How does a binder cover a surface where aromatic and aliphatic side chains lie among charges of both signs, spread over helix, strand and loop? That is the problem posed by this YdhG-like domain-containing protein from Microbacteriaceae, and the binder here is a nanobody. Every structure and binding effect below is a computational prediction, not a measurement.

Target: MTRAEVDRYLSELDHPQAGTLAELCAIVRAADPRVQETIKWNAPSFFIAEHFATTGLSPRGQLRLVLHTGAKKLSEPLVVTVAGADGLLEWKGTDRAVVIVRDAEQLEGIREALGGVLRQWIAQTQPAP

Starting nanobody: QVQLVETGGGLVQPGGSLRLSCTASGFTLGDYGSRWVRQAPGKGLEWLSGIVAYTRFATYADSVKGRFTISRDNAKNTLYLQMNSLQPDDTAVYFCAADNFGFEDILDEAEGKEYWGQGTQVTVSS

In silico complex, binder last:
Amino acid sequence: MTRAEVDRYLSELDHPQAGTLAELCAIVRAADPRVQETIKWNAPSFFIAEHFATTGLSPRGQLRLVLHTGAKKLSEPLVVTVAGADGLLEWKGTDRAVVIVRDAEQLEGIREALGGVLRQWIAQTQPAP
Amino acid sequence: QVQLVETGGGLVQPGGSLRLSCTASGFTLGDYGSRWVRQAPGKGLEWLSGIVAYTRFATYADSVKGRFTISRDNAKNTLYLQMNSLQPDDTAVYFCAADNFGFEDILDEAEGKEYWGQGTQVTVSS
């Protein structure tokens, strides 16, 4: 149901980067079999126990993936550490970071590194399997 | 100057139809998530239907599914609600609203905006 909601959103999206966004969603979905998805914050957003990754478009801007720890700001923020990111992450605090996605070609080039980032993020922000 | 203005309300007999319009000025409606909400006398707000930003993707509350249809005309910057098979318990003030909440709110880098119209009265009675 929630996958169908995101699929319908993507099919009806009127944006130059719609195809790239669809590929980004596939990468996040593949990071862990527990990942679920829905539309939140007016865009595809991904969760297990809490939302941890949310996409973003602007009408003319870059596609972004925001890694975070959920809607509610914690009084004691987590400290998330990620190995092997090699400049993929723009940190916005200890528990949130941004990945800029320029186009489909760049996204394919970072696919495996991004998968690794996502798995590390999930391991530190979501309950153990 | 940002504004949402609803029109199309009025008195209608049970079983009848109405089409509400909501015209936005000062911003591009298609860049926002947009929705219809109603408030019946003495009751709280009830979400009815919405369209997600940048799409034609529409969702509906179970109470109106099959009777109400939401649509957006981007060229006219206008949101519509087609209401069919109206019954007395559909009597309410109907509001349109729009928001651009997004990942910037998660990052605390910008505050999303939410705009509401002033509402239009729909009365269903014999």

Numbering runs sequentially along each chain, not by an antibody scheme. The starting nanobody cannot be placed reliably on the target. Each round is compared with the parent sequence, meaning the best design so far.

Round 1, D108Y in CDR3, gives a better predicted binder and becomes the parent sequence. A defined pose appears, with the tyrosine lying against target K73 and R96 and hydrogen-bonding to R96 and the A71 backbone. Its ring plausibly suits the long stems of these basic side chains.

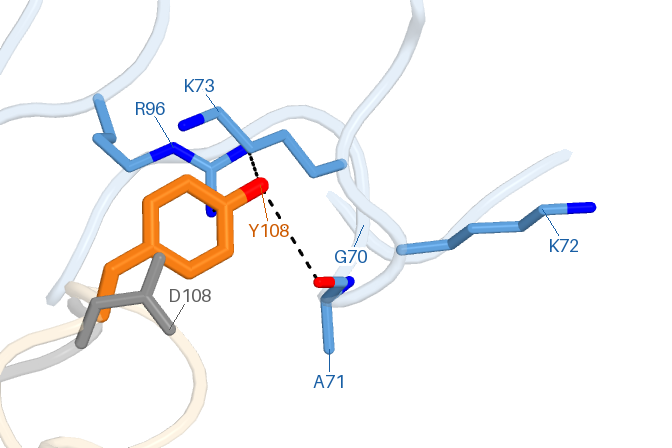
D108Y near target A71, K73 and R96, with the old side chain gray, the new one orange and target residues blue. Only one of the repeated predictions is pictured each time, with dashes for its possible hydrogen bonds; the discussion ignores those that don't recur across predictions.

Round 2, R56T in CDR2, ranks worse. The arginine has no stable target partner, yet the pose becomes uncertain without it, so the contacts do not explain the loss.

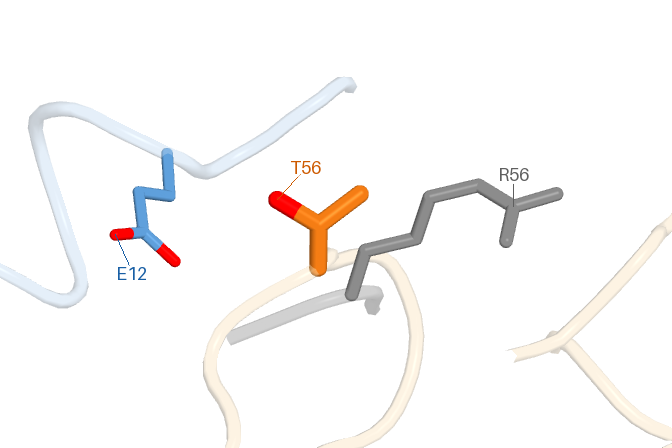
R56T beside target E12.

In round 3, G30R in CDR1 is predicted to be deleterious. Unlike the glycine, the arginine reaches the target, hydrogen-bonding to the D14 backbone, while binder Y54 picks up target L57 and S58. These gains leave the decline unexplained.

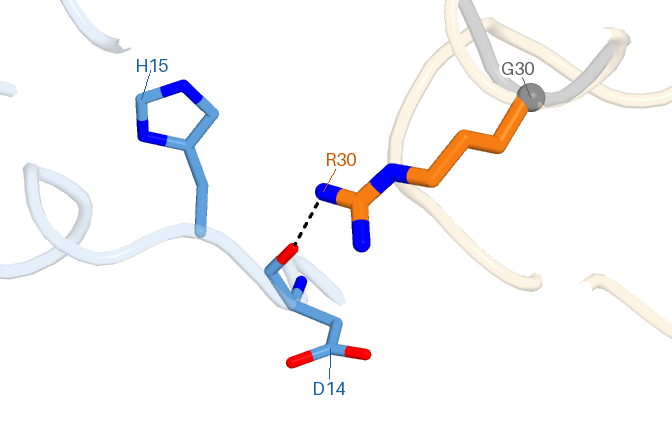
G30R near target D14 and H15, with the old binder laid onto the new pose.

Round 4 makes F101L in CDR3, and the predicted effect is strongly negative. F101 hydrogen-bonds to target N42 through its backbone, whereas the leucine variant has no reliable placement. Leucine has the same backbone, so the ring may help shape the loop.

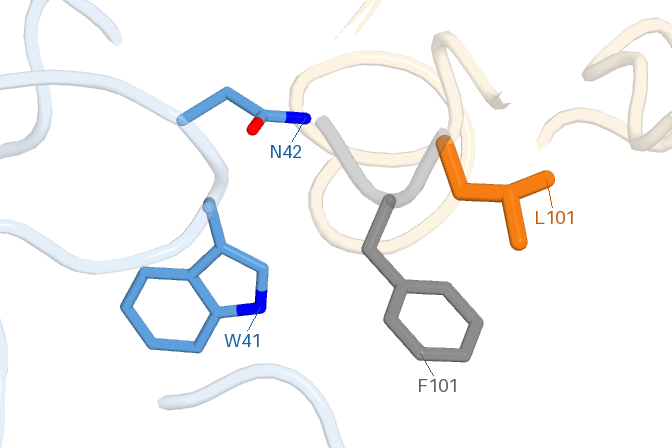
F101L near target W41 and N42.

Round 5, V52P+F101Y+F103I+I106Y, is inferior by the score. The pose shifts, and proline in CDR2 gives up the valine's contacts with target Y9, I39 and N42. In CDR3, Y101 only grazes N42, I103 moves toward target W41 and H68, and Y106 retains just W41. No single substitution can be blamed.

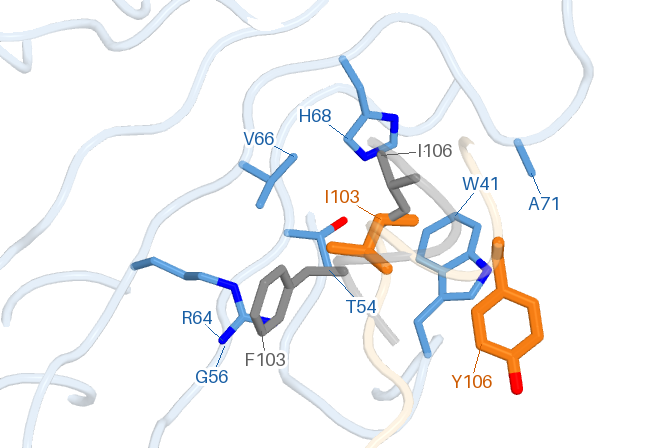
F103I+I106Y among target W41, T54, V66 and H68.

Round 6, I106E, yields a far poorer predicted binder. The isoleucine rests on target W41, T54 and H68, with its backbone bonded to R96; with glutamate, no dependable pose remains. Burying a carboxylate against this partly aromatic patch is probably costly.

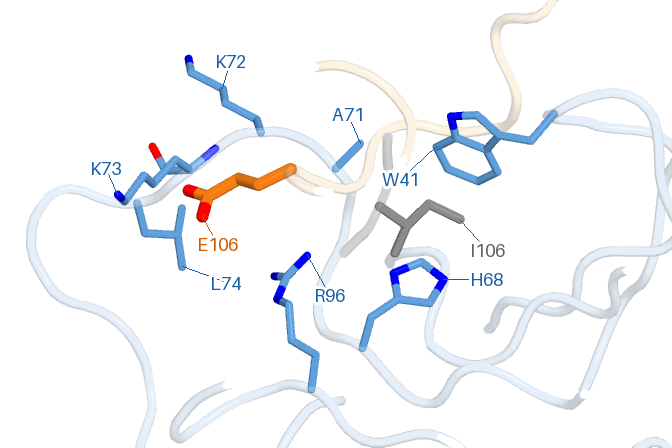
I106E laid onto the earlier design's pose, near target W41, H68 and R96.

Round 7, F101W, ranks worse. The backbone bond to target N42 survives, so the contacts offer no cause. Together with the leucine result, this suggests that the loop prefers a ring of phenylalanine's size.

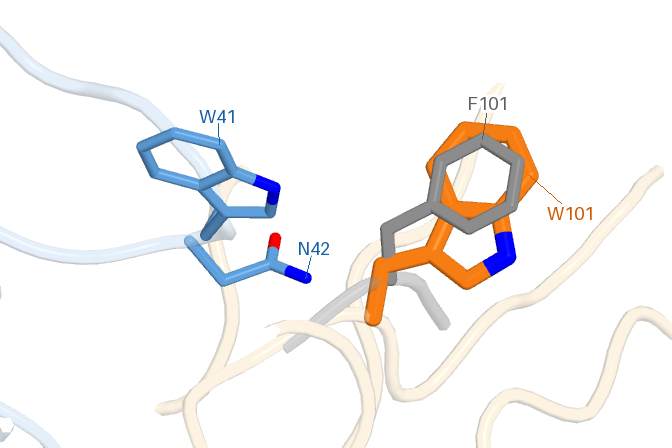
F101W beside target W41 and N42.

For round 8, G33E+A53K+F103D+Y108R, the predicted effect is strongly negative. In the parent sequence, G33 brushes target N42, A53 packs and hydrogen-bonds there, F103 covers target G56, R64 and V66, and Y108 meets target K73 and R96. The variant cannot be positioned with confidence. Adding charge at all these sites may be too much, though their effects cannot be separated.

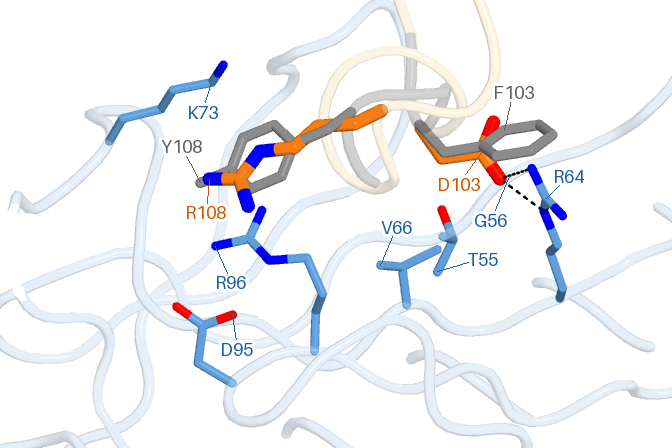
F103D+Y108R near target R64, V66, K73 and R96.

Round 9, L107P in CDR3, is predicted to be highly deleterious. Leucine lies against target V66, K92, R96 and V98, and the proline variant has no trustworthy pose. Proline shortens the hydrophobic reach and restricts the backbone, and either could matter.

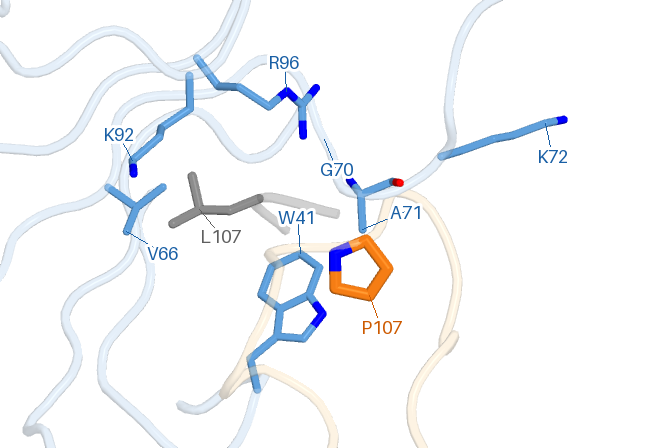
L107P laid onto the earlier design's pose, near target V66, K92 and R96.

Round 10, I106Y alone, ranks far worse. The isoleucine's fit against target W41, T54 and H68 gives way to an uncertain pose. In this parent sequence, the loop may be unable to accommodate the larger ring.

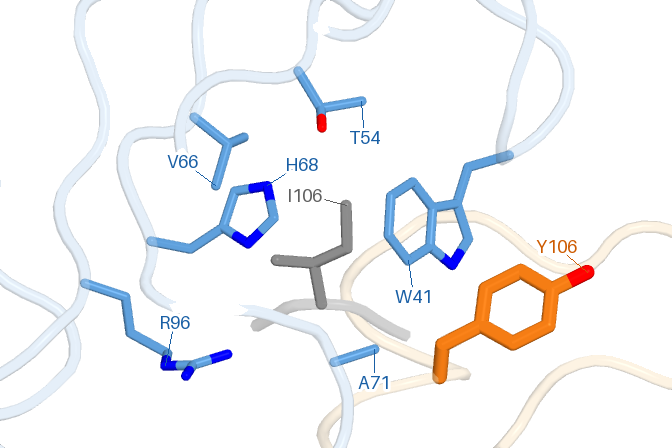
I106Y laid onto the earlier design's pose, near target W41, T54 and H68.

Round 11, G30R+V52I+R56T+F103V, produces a far better predicted binder, and all four substitutions are carried forward. Two previously idle positions engage: R30 forms a salt bridge with target D14 and bonds to its backbone, while T56 hydrogen-bonds to target E12, including backbone to backbone. I52 keeps target Y9 and N42 but leaves I39. V103 trades target R64 for T54, and binder E104 gains a salt bridge with R64, perhaps because valine leaves room. G30R and R56T each rank worse alone, so their value appears to depend on context, and the credit belongs to the set.

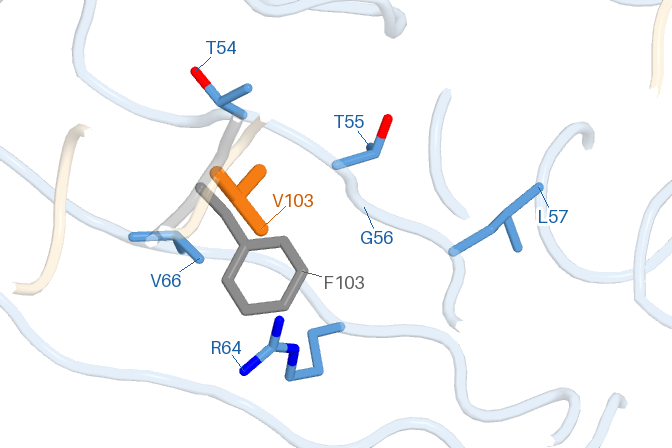
F103V among target T54, G56, R64 and V66.

Round 12, E109G in CDR3, is predicted to be neutral and is not kept. Neither residue makes lasting contact with the target, consistent with a position outside the interface.

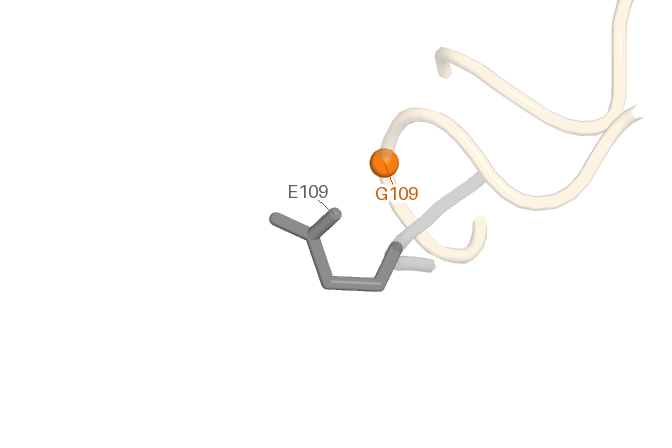
E109G, with no target residue close enough to draw.

Round 13, T55V in CDR2, is far inferior by the score. Valine keeps the threonine's packing on target Y9 and L13 and adds E12. However, binder T56 loses its backbone-to-backbone bond with E12, though its backbone still bonds to that residue, and binder A58 loses its bond to target R8. Since valine and threonine are similar in shape, the hydroxyl may help align this stretch along the target helix.

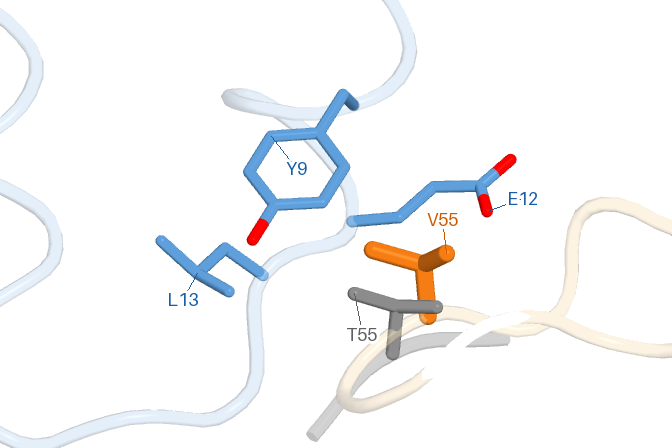
T55V against target Y9, E12 and L13.

Round 14, F57S+G102D+I106F+Y108R, gives a poorer predicted binder. Serine in CDR2 engages target E12 but abandons the ring's packing on E5, R8 and Y9. F106 touches target W41 and A71 while losing T54, V66, H68 and R96, and D102 and R108 hardly reach the target. The pose shifts and binder R30 loses its salt bridge, with no one substitution isolated as the cause.

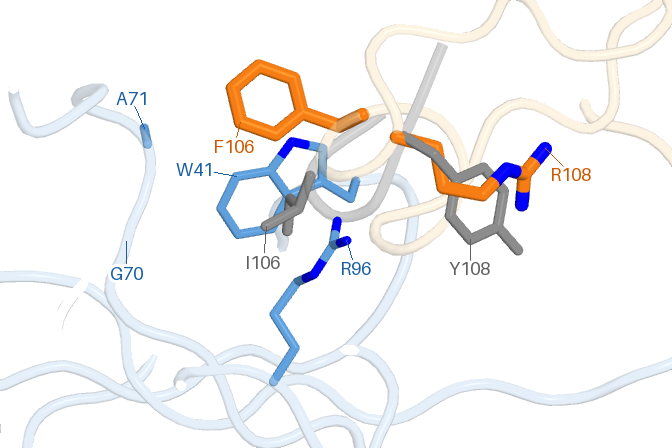
I106F+Y108R near target W41, A71 and R96, with the old binder laid onto the new pose.

Round 15, I106Y on the current parent sequence, is predicted to be beneficial and is kept. Tyrosine gives up the isoleucine's contacts with target T54, V66, H68 and R96, but stays on W41 and hydrogen-bonds to N42. Binder V103 and L107 also gather on W41. The same substitution ranks far worse in round 10, so the round 11 changes evidently alter what fits here. The smaller residue at 103 may make room, but that is not tested separately.

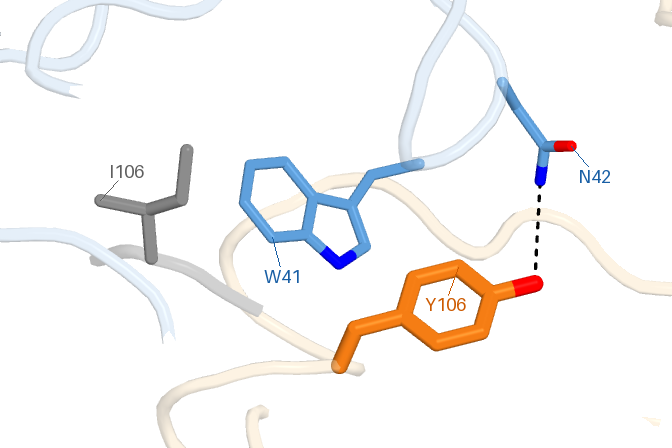
I106Y near target W41 and N42, with the old binder laid onto the new pose.

Round 16, D105E in CDR3, ranks about the same, leaving the parent sequence unchanged. The salt bridge with target R60 disappears, as does the bond from binder Y106 to target N42, while binder Y108 gains target H68. The bridge may contribute little, or the rearrangement may offset its loss.

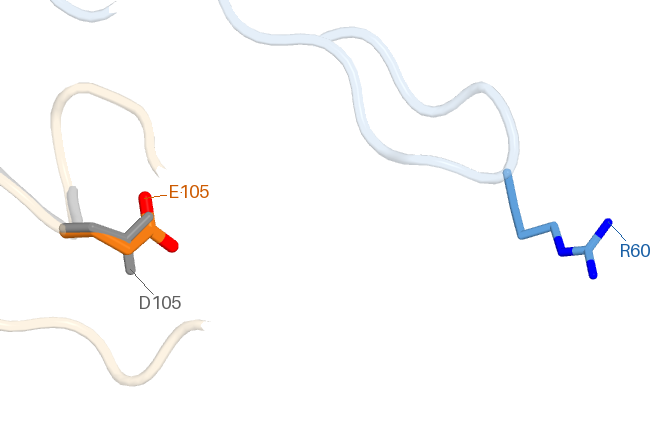
D105E beside target R60.

In round 17, T55L has a negative predicted effect. Leucine touches the same target residues as threonine, Y9, E12 and L13, but binder I52 and F57 come off Y9, and F57 loses its backbone bond to E12. As with valine, a purely nonpolar side chain here seems to unsettle its neighbors.

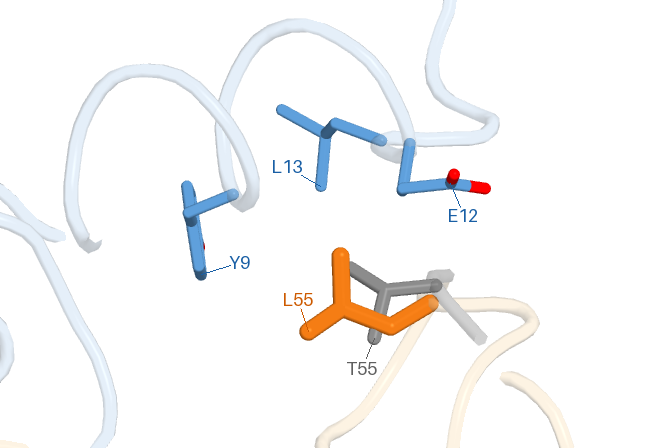
T55L against target Y9, E12 and L13.

The best design is the one from round 15, G30R+V52I+R56T+F103V+I106Y+D108Y. It ranks far better than the start and has a confidently predicted interface.

Final nanobody: QVQLVETGGGLVQPGGSLRLSCTASGFTLRDYGSRWVRQAPGKGLEWLSGIIAYTTFATYADSVKGRFTISRDNAKNTLYLQMNSLQPDDTAVYFCAADNFGVEDYLYEAEGKEYWGQGTQVTVSS

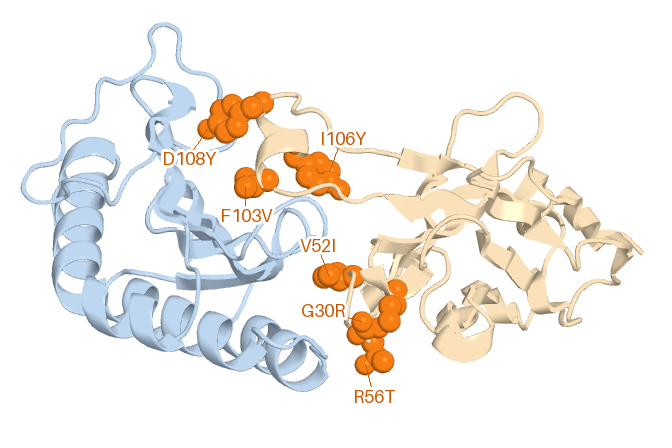
The final complex, with the target pale blue, the binder pale orange and side chains that differ from the start as orange spheres.

The predictions favor a binder that lays CDR2 along the target helix and gathers CDR3 around target W41. In CDR2, that means an aliphatic residue at 52 against target Y9 and N42, threonine at 55, a hydrogen-bonding T56 facing target E12, and probably a ring at 57 over target E5, R8 and Y9. Binder Y54 and the positively charged R30 hold target D14 nearby.

In CDR3, they favor phenylalanine at 101, hydrophobic V103 and L107, an acidic E104 facing target R64, and tyrosine at 108 against target R96. R30, I52, T56 and V103 are supported as a group, and tyrosine at 106 is favored only in their company. Positions 105 and 109 tolerate the substitutions tried. The predictions argue against valine or leucine at 55, leucine or tryptophan at 101, glutamate at 106 and proline at 107.